# Side-chain changes in a minibinder against a Poribacteria DUF433 protein

A tyrosine on one of the target's helices stands out in this site, with aromatic, aliphatic and polar side chains of the starting binder gathered around it. The target is a DUF433 domain-containing protein from a Poribacteria bacterium, possibly a single domain of it, and the binder has 94 residues in four helices. Nothing here is measured: structures and binding outcomes all come from computation.

Target sequence: MELTSVFEFVNPETIRIKGTRVGIEIVIEKFLEGVNPKEIQRHYPHLTLKQIYATITYYLFNKEMIDTYIETGYKRIETAYEAQRENPPPGVKRLMKIKAQREAQRMASVKSDNEQKSNPFPS

Starting binder: DVFDALLDFMIKLMKNFDIDDEDSQLYLYVKRKIKKIIKKNGYNFSEDDLEELVSKFWNALEEANDDDDDDDDELKDALQDLQDALDKFIKKQQ

Structure prediction before any mutation:
């Protein structure tokens, strides 16, 4: 009970460290990568060591529940990633323009090389 | 190449998500996916280098999501930073 006071259970799909917008999965992922709490704080300086240790401890005592929570969130994101929306934001057009410019520059270099040398990989 | 694969990933993310820099589940998904892209292309970056690459990727994603429409210079700079980081980390493995 006292340990869970460190968290905000926003909804079944979102558990944050209270007073922040940092999801517990961020801290847990760094922990599972072998990063010690002091180094985690270096990456997230607005988190206290108390909050970081509480998150790790909560995970270790509730491993099965939290593993399921993280995996379910990952699968939900992956499913949404496969969907497409009809009106993509303007940034999509900007990125596609940059991608096309890169391809055009690569094709121009390949054409020049093929006329003089057979080097197919300009960049 | 790896940069083009990352750019394709960024485009598809923006087609399917409203980018929120405080969405921890999306950030975790992005990090894991970038790690898979790097590994699939034959590289294995240190966790610190991967974290820097993900940070550069995320900054570019936020710049692309910025609806300011004035010009593309900030986005192009963020993408160049991503390219430079990627090239640096690949060179470390040669």
């Amino acid at each position: 009970m006292e340990l869970t006071s460190v968290f905000e259970f926003v909804n079944p799909e979102t558990i944050r460290i209270k007073g922040t917008r940092v999801g517990i999965e961020i801290v847990i992922e760094k922990f599972l990568e072998g990063v010690n709490p002091k180094e985690i704080q270096r990456h997230y300086p607005h988190l206290t060591l108390k909050q970081i240790y509480a998150t790790i401890t909560y995970y270790l005592f509730n491993k099965e529940m939290i593993d399921t929570y993280i995996e379910t969130g990952y699968k939900r994101i992956e499913t949404a990633y496969e969907a497409q929306r009809e009106n993509p934001p303007p940034g999509v057009k900007r990125l596609m323009k940059i991608k096309a410019q890169r391809e055009a520059q690569r094709m121009a270099s390949v054409k020049s090389d093929n006329e003089q040398k057979s080097n197919p990989f300009p960049s | 190449d790896v940069f083009d694969a990352l750019l394709d990933f960024m485009i598809k993310l923006m087609k399917n998500f409203d980018i929120d820099d405080e969405d921890s589940q999306l950030y975790l998904y992005v990090k894991r996916k970038i790690k898979k892209i790097i590994k699939k292309n034959g590289y294995n970056f240190s966790e610190d280098d991967l974290e820097e690459l993900v940070s550069k990727f995320w900054n570019a994603l936020e710049e692309a999501n910025d609806d300011d429409d004035d010009d593309d210079d900030e986005l192009k700079d963020a993408l160049q930073d991503l390219q430079d980081a990627l090239d640096k980390f690949i060179k470390k493995q040669q």

Each round mutates the running best and is compared with it. Mutations always refer to the binder and carry forward only when predicted binding improves.

## The surfaces around target Ile77 and Leu95

Round 1 makes Q25M in helix 2, where Gln25 hydrogen-bonds to target Arg76, Glu25 and the backbone of Glu13. All told, the variant is predicted to bind more strongly, and it becomes the running best. Met25 keeps the backbone bond to target Glu25 and packs against that residue, Tyr69, Gly73, Tyr74 and Ile77. Covering this largely nonpolar patch with a flexible hydrophobic chain probably outweighs the lost hydrogen bonds.

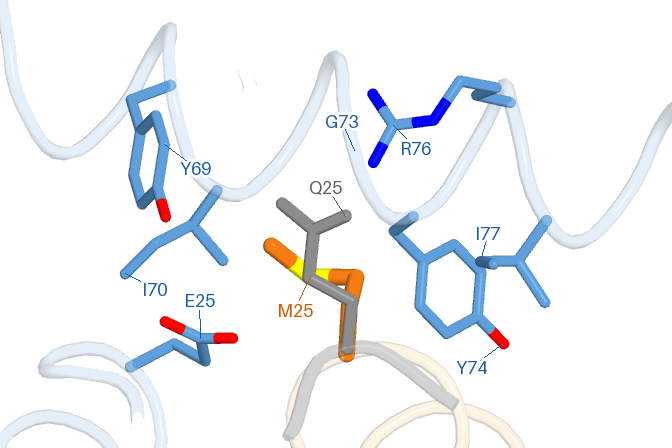
Q25M beside target Glu25, Tyr69, Tyr74, Arg76 and Ile77, with the old side chain gray, the new one orange and target residues blue. These views use one predicted model apiece and draw its polar contacts as dashes; the text follows the consensus of the predictions, so the two can differ.

Round 2 tries F17H+L79M. Loop residue Phe17 lies against target Ile77, Ala80 and Tyr81, with a backbone bond to Arg85, while Leu79 in helix 4 meets target Ile98. The pair renders the modelled binder less sticky and is dropped. His17 keeps only the Ile77 and Ala80 contacts, and Met79 hardly reaches Ile98. Either loss of hydrophobic packing could be responsible.

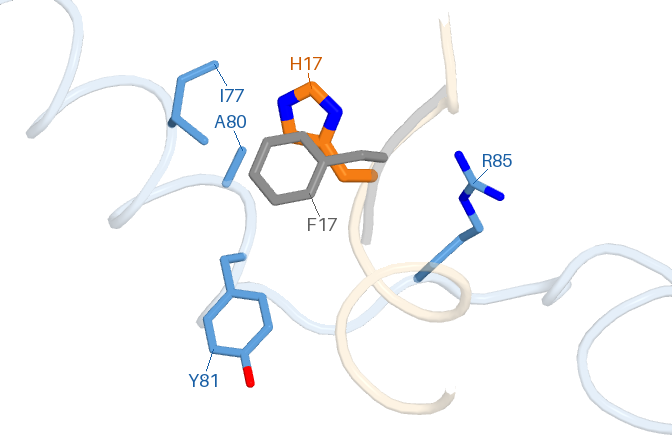
F17H with target Ile77, Ala80, Tyr81 and Arg85.

Round 3 makes M10F in helix 1, where Met10 rests on target Leu95. Model output: unaltered binding. Phe10 covers the same leucine and finds no new partner, suggesting that either hydrophobic shape serves.

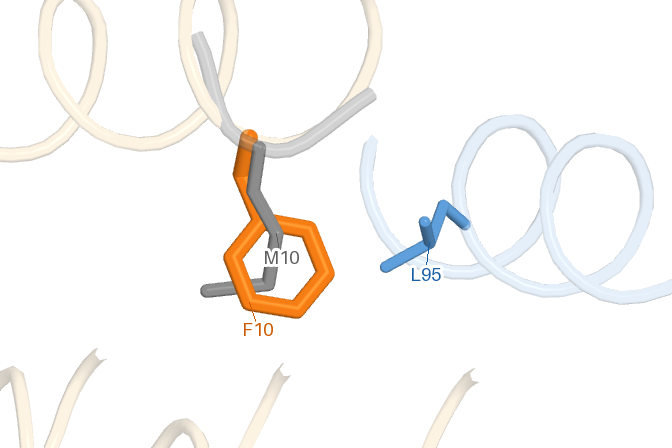
M10F with target Leu95.

Round 4 tests L26F+Q83N. Leu26 touches target Ile77, and Gln83 hydrogen-bonds to target Arg102. The variant is expected to bind more weakly and is set aside. Phe26 still meets Ile77, but Asn83, one methylene shorter, loses the bond to Arg102. That loss may matter, though the bulkier ring at position 26 could also be the cause.

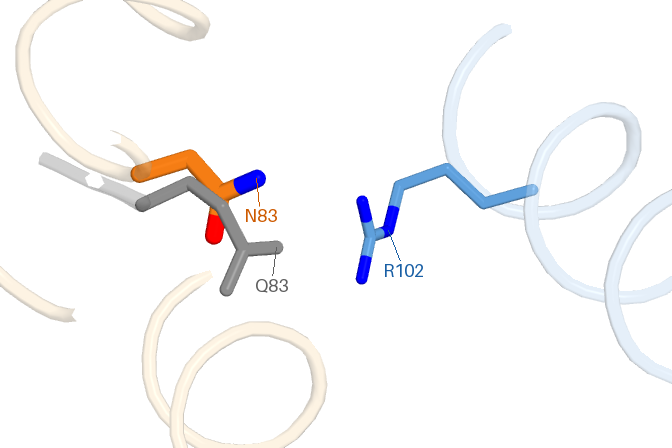
Q83N with target Arg102.

## Helix 1 and the loop after helix 3

Round 5 makes K12R. Lys12 lies along target Tyr81 and forms a salt bridge with Glu82. The predicted binder is no more or less sticky. Arg12 preserves both contacts and adds hydrogen bonds to the backbone of both residues. Such polar bonds may do little more than replace bonds to water.

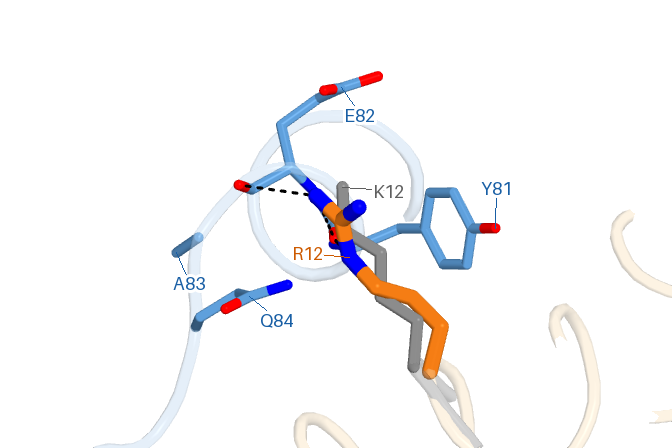
K12R with target Tyr81, Glu82, Ala83 and Gln84.

Round 6 combines M10F+D66Y. Met10 sits on target Leu95, and loop residue Asp66 makes a backbone hydrogen bond to target Arg94. The model reports unchanged binding. Phe10 again covers Leu95, while Tyr66 finds no lasting partner. Since M10F alone is neutral, the bond at position 66 appears dispensable.

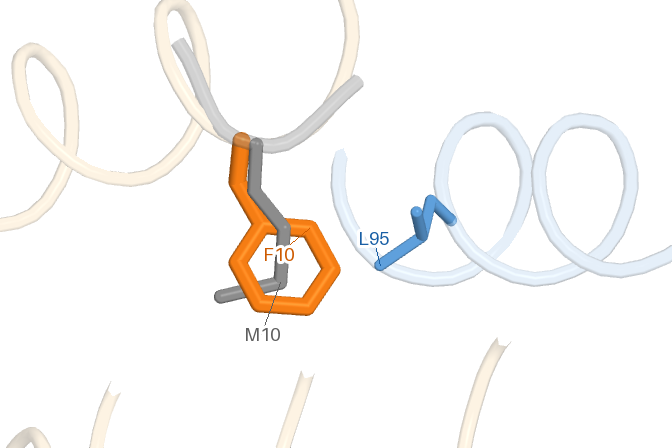
M10F with target Leu95.

## Helix 2 and the charges around target Glu29

Round 7 tries L26Q+K31M. Leu26 contacts target Ile77, while Lys31 pairs with target Glu33 but sits near the like-charged Lys30. Overall, the variant is predicted to bind no differently. Gln26 only grazes Ile77, and Met31 only grazes target Glu29 and Lys30. Removing an attraction and a repulsion together may roughly cancel.

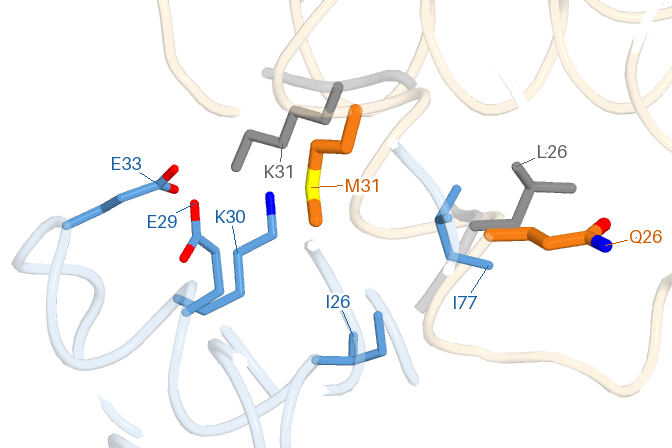
L26Q+K31M with target Ile26, Glu29, Lys30, Glu33 and Ile77.

Round 8 makes R32K+D71E. Arg32 forms salt bridges with target Glu29 and Glu71 and leans on Tyr74, whereas binder Asp71 scarcely reaches target Arg94. The pair leaves computed stickiness about where it was. Lys32 holds no stable contact, and the binder's new Glu71 gains a backbone bond to Arg94. Either the changes offset each other or the arginine's bridges contribute little.

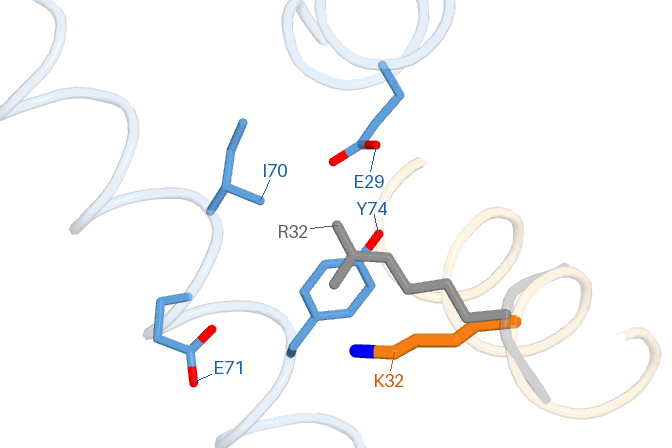
R32K with target Glu29, Ile70, Glu71 and Tyr74.

Round 9 tests L28M, where Leu28 packs against target Glu25 and Glu29. Model output: impaired binding, so the leucine stays. Met28 touches the same residues, although binder Ser24 loses its packing on Glu25. The contacts do not clearly explain the result; the branched, less flexible leucine may simply fit better.

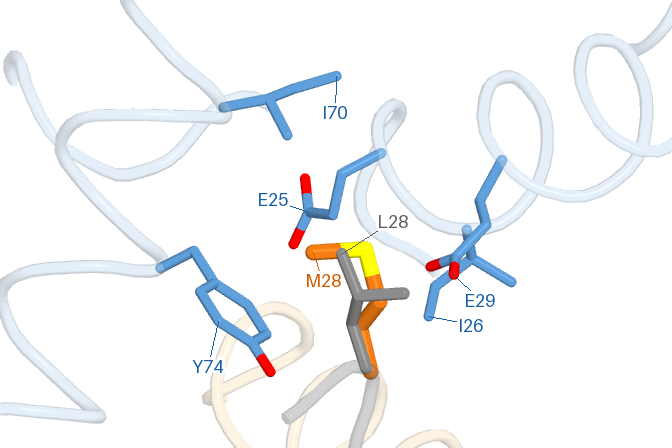
L28M with target Glu25, Ile26, Glu29, Ile70 and Tyr74.

## The surfaces around target Val92 and Tyr81

Round 10 tries F3L+K15M. Phe3 lies on target Arg102, and Lys15 on target Val92. The variant is expected to bind about as well as the running best. Leu3 keeps its contact, and Met15 spreads over target Arg85, Pro88 and Val92. Elsewhere, binder Met14 leaves Leu95 and binder Gln83 loses its bond to Arg102, perhaps offsetting the added packing.

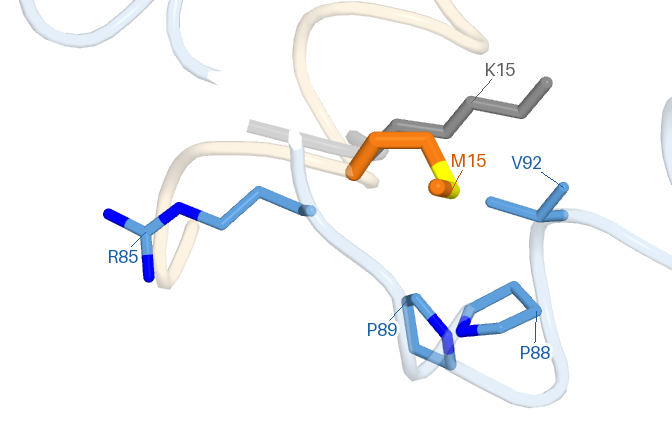
K15M with target Arg85, Pro88, Pro89 and Val92.

Round 11 makes M14L+K33Y. Met14 covers target Gly91 and Leu95, and Lys33 lies against target Tyr81. In the prediction, these make the binder less sticky, and neither is kept. Leu14 shifts to target Pro89 and Val92, with a backbone bond to Arg85, while Tyr33 stays on Tyr81. The salt bridge from binder Lys12 to target Glu82 also disappears. Methionine's longer reach may matter, but neither mutation is tested alone.

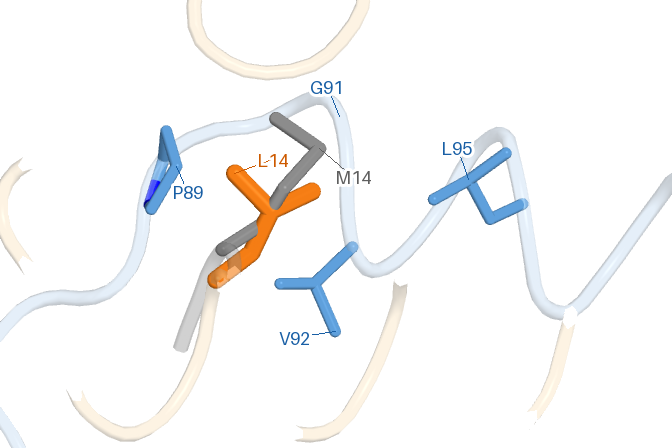
M14L with target Pro89, Gly91, Val92 and Leu95.

Round 12 tests Y29W+E47N. Tyr29 nestles among target Tyr74, Ile77, Glu78 and Tyr81, and Glu47 in helix 3 sits close to the like-charged target Glu33. The model reports improved binding, making this the running best. Trp29 retains the packing and adds a hydrogen bond to Glu78, while neutral Asn47 hardly meets Glu33. A broader ring with an NH donor and relief of charge repulsion are both plausible, inseparable contributions.

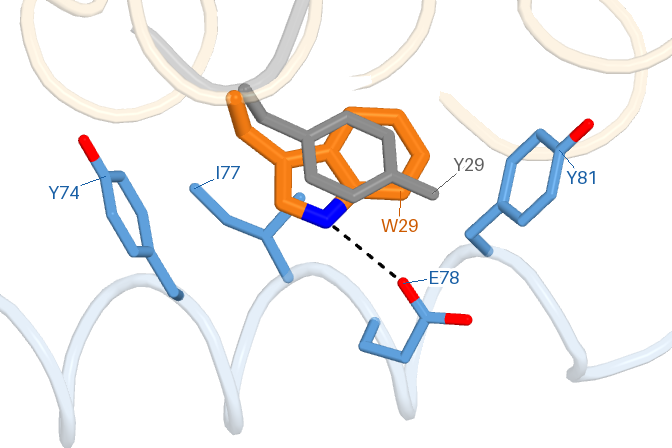
Y29W with target Tyr74, Ile77, Glu78 and Tyr81.

Round 13 makes L26V, at the leucine beside target Ile77. All told, the variant is predicted to bind no differently. The smaller Val26 still reaches Ile77. Together with the result for glutamine, this suggests that little depends on filling this position.

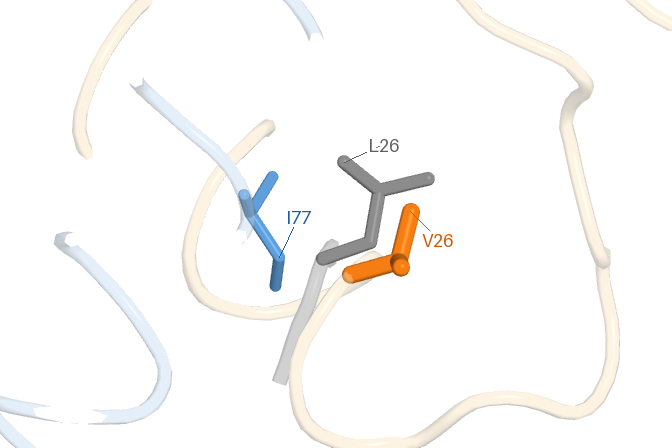
L26V with target Ile77.

Round 14 tries L7W+R32I. Leu7 packs on target Lys99, and Arg32 here touches only target Tyr74. The modelled binder is neither more nor less sticky. Trp7 extends across target Ile98, Lys99 and Arg102 and hydrogen-bonds to the Leu95 backbone, while Ile32 stays on Tyr74. Binder Asp4 loses its salt bridge to Arg102, which may cancel any gain from the larger ring.

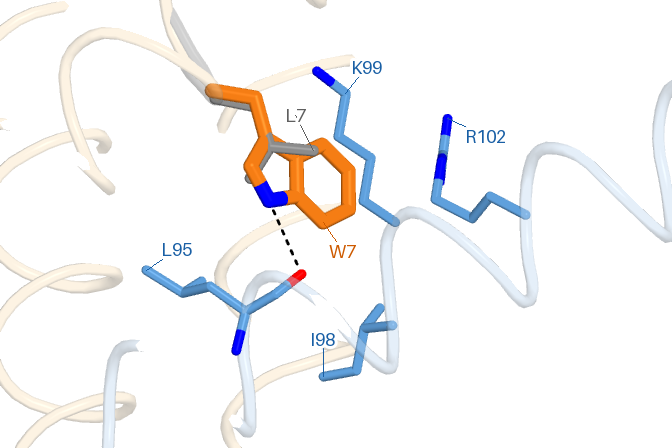
L7W with target Leu95, Ile98, Lys99 and Arg102.

Round 15 makes N16Q+K76N. Asn16 packs on target Tyr81 and hydrogen-bonds to its backbone, and binder Lys76 rests on target Ile98. Model output: unaltered binding. Gln16 keeps the packing but bonds to the target's Ala83 backbone instead, and Asn76 nearly loses Ile98. One backbone partner seems about as good as the other.

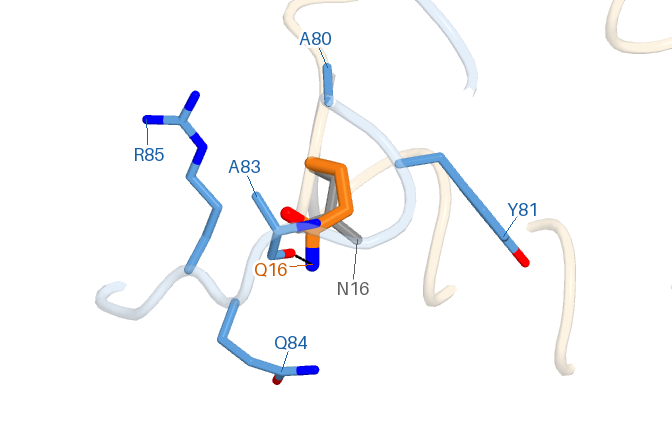
N16Q with target Ala80, Tyr81, Ala83, Gln84 and Arg85.

Round 16 tests N16Q+E22D. Asn16 contacts target Tyr81 as before, and loop residue Glu22 packs and forms a salt bridge with target Arg21. Again, the variant is expected to bind about equally well. Gln16 repeats its switch to Ala83, and Asp22 keeps both interactions with Arg21. Each mutation preserves the chemistry, which likely explains the tolerance.

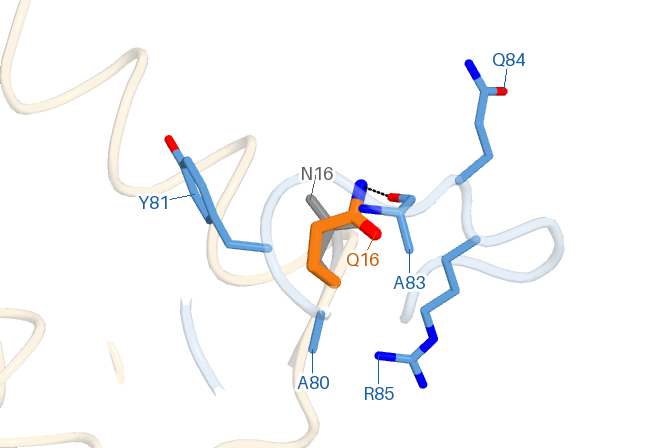
N16Q beside target Ala80, Tyr81, Ala83, Gln84 and Arg85.

## Helices 3 and 4 against target Lys30 and Ile98

Round 17 combines E51W+L79I. Glu51 forms a salt bridge with target Lys30, and Leu79 touches target Ile98. The pair renders the predicted binder stickier and becomes the running best. Trp51 lies across target Glu29, Lys30 and Glu33 and hydrogen-bonds to Glu33, while Ile79 keeps the Ile98 contact. Binder Lys31 also gains a bridge to target Glu29 and no longer crowds Lys30. The indole probably profits from the aliphatic stems of these charged residues, though a contribution from Ile79 cannot be excluded.

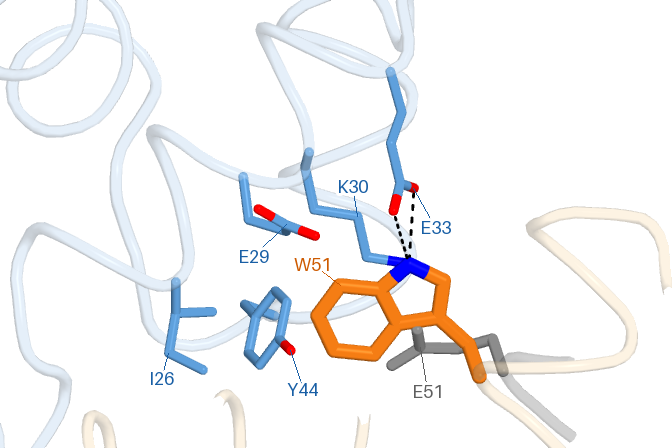
E51W with target Ile26, Glu29, Lys30, Glu33 and Tyr44.

## What the target wants

The overall best carries Q25M+Y29W+E47N+E51W+L79I. It is predicted to bind far better than the start, with a confidently modelled interface.

Final binder: DVFDALLDFMIKLMKNFDIDDEDSMLYLWVKRKIKKIIKKNGYNFSNDDLWELVSKFWNALEEANDDDDDDDDELKDAIQDLQDALDKFIKKQQ

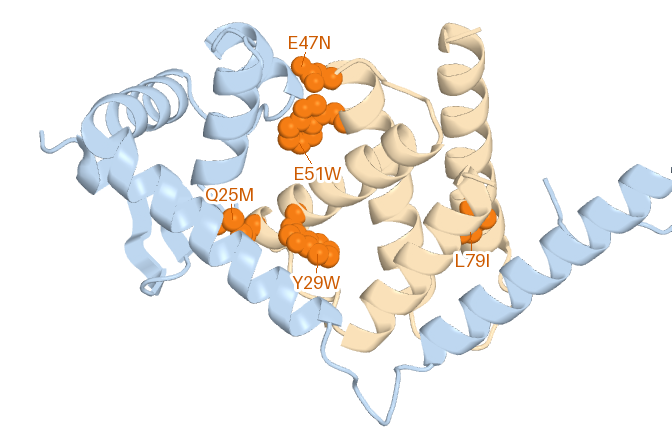
The final complex, with the target pale blue, the binder pale orange and side chains that differ from the start as orange spheres.

The predictions favor hydrophobic coverage of the target helix bearing Tyr74, Ile77 and Tyr81. Binder position 25 prefers methionine to glutamine, the only gain traced to a single mutation. Nearby, the best design has phenylalanine at 17, leucine at 28 and tryptophan at 29, whose ring can both pack and donate a hydrogen bond. Facing target Glu29, Lys30 and Glu33, the favored combination is tryptophan at 51 and a neutral residue at 47. Target Leu95 and Ile98 are covered by nonpolar side chains at binder positions 10, 11, 14, 75 and 79.

The predictions disfavor methionine at 28 and, as pairs, F17H+L79M, L26F+Q83N and M14L+K33Y. An acid beside target Glu33 is probably best avoided too. Extra contacts from positions 7, 12 and 15 bring no predicted gain in the variants tried, so a new contact is best judged together with what it displaces.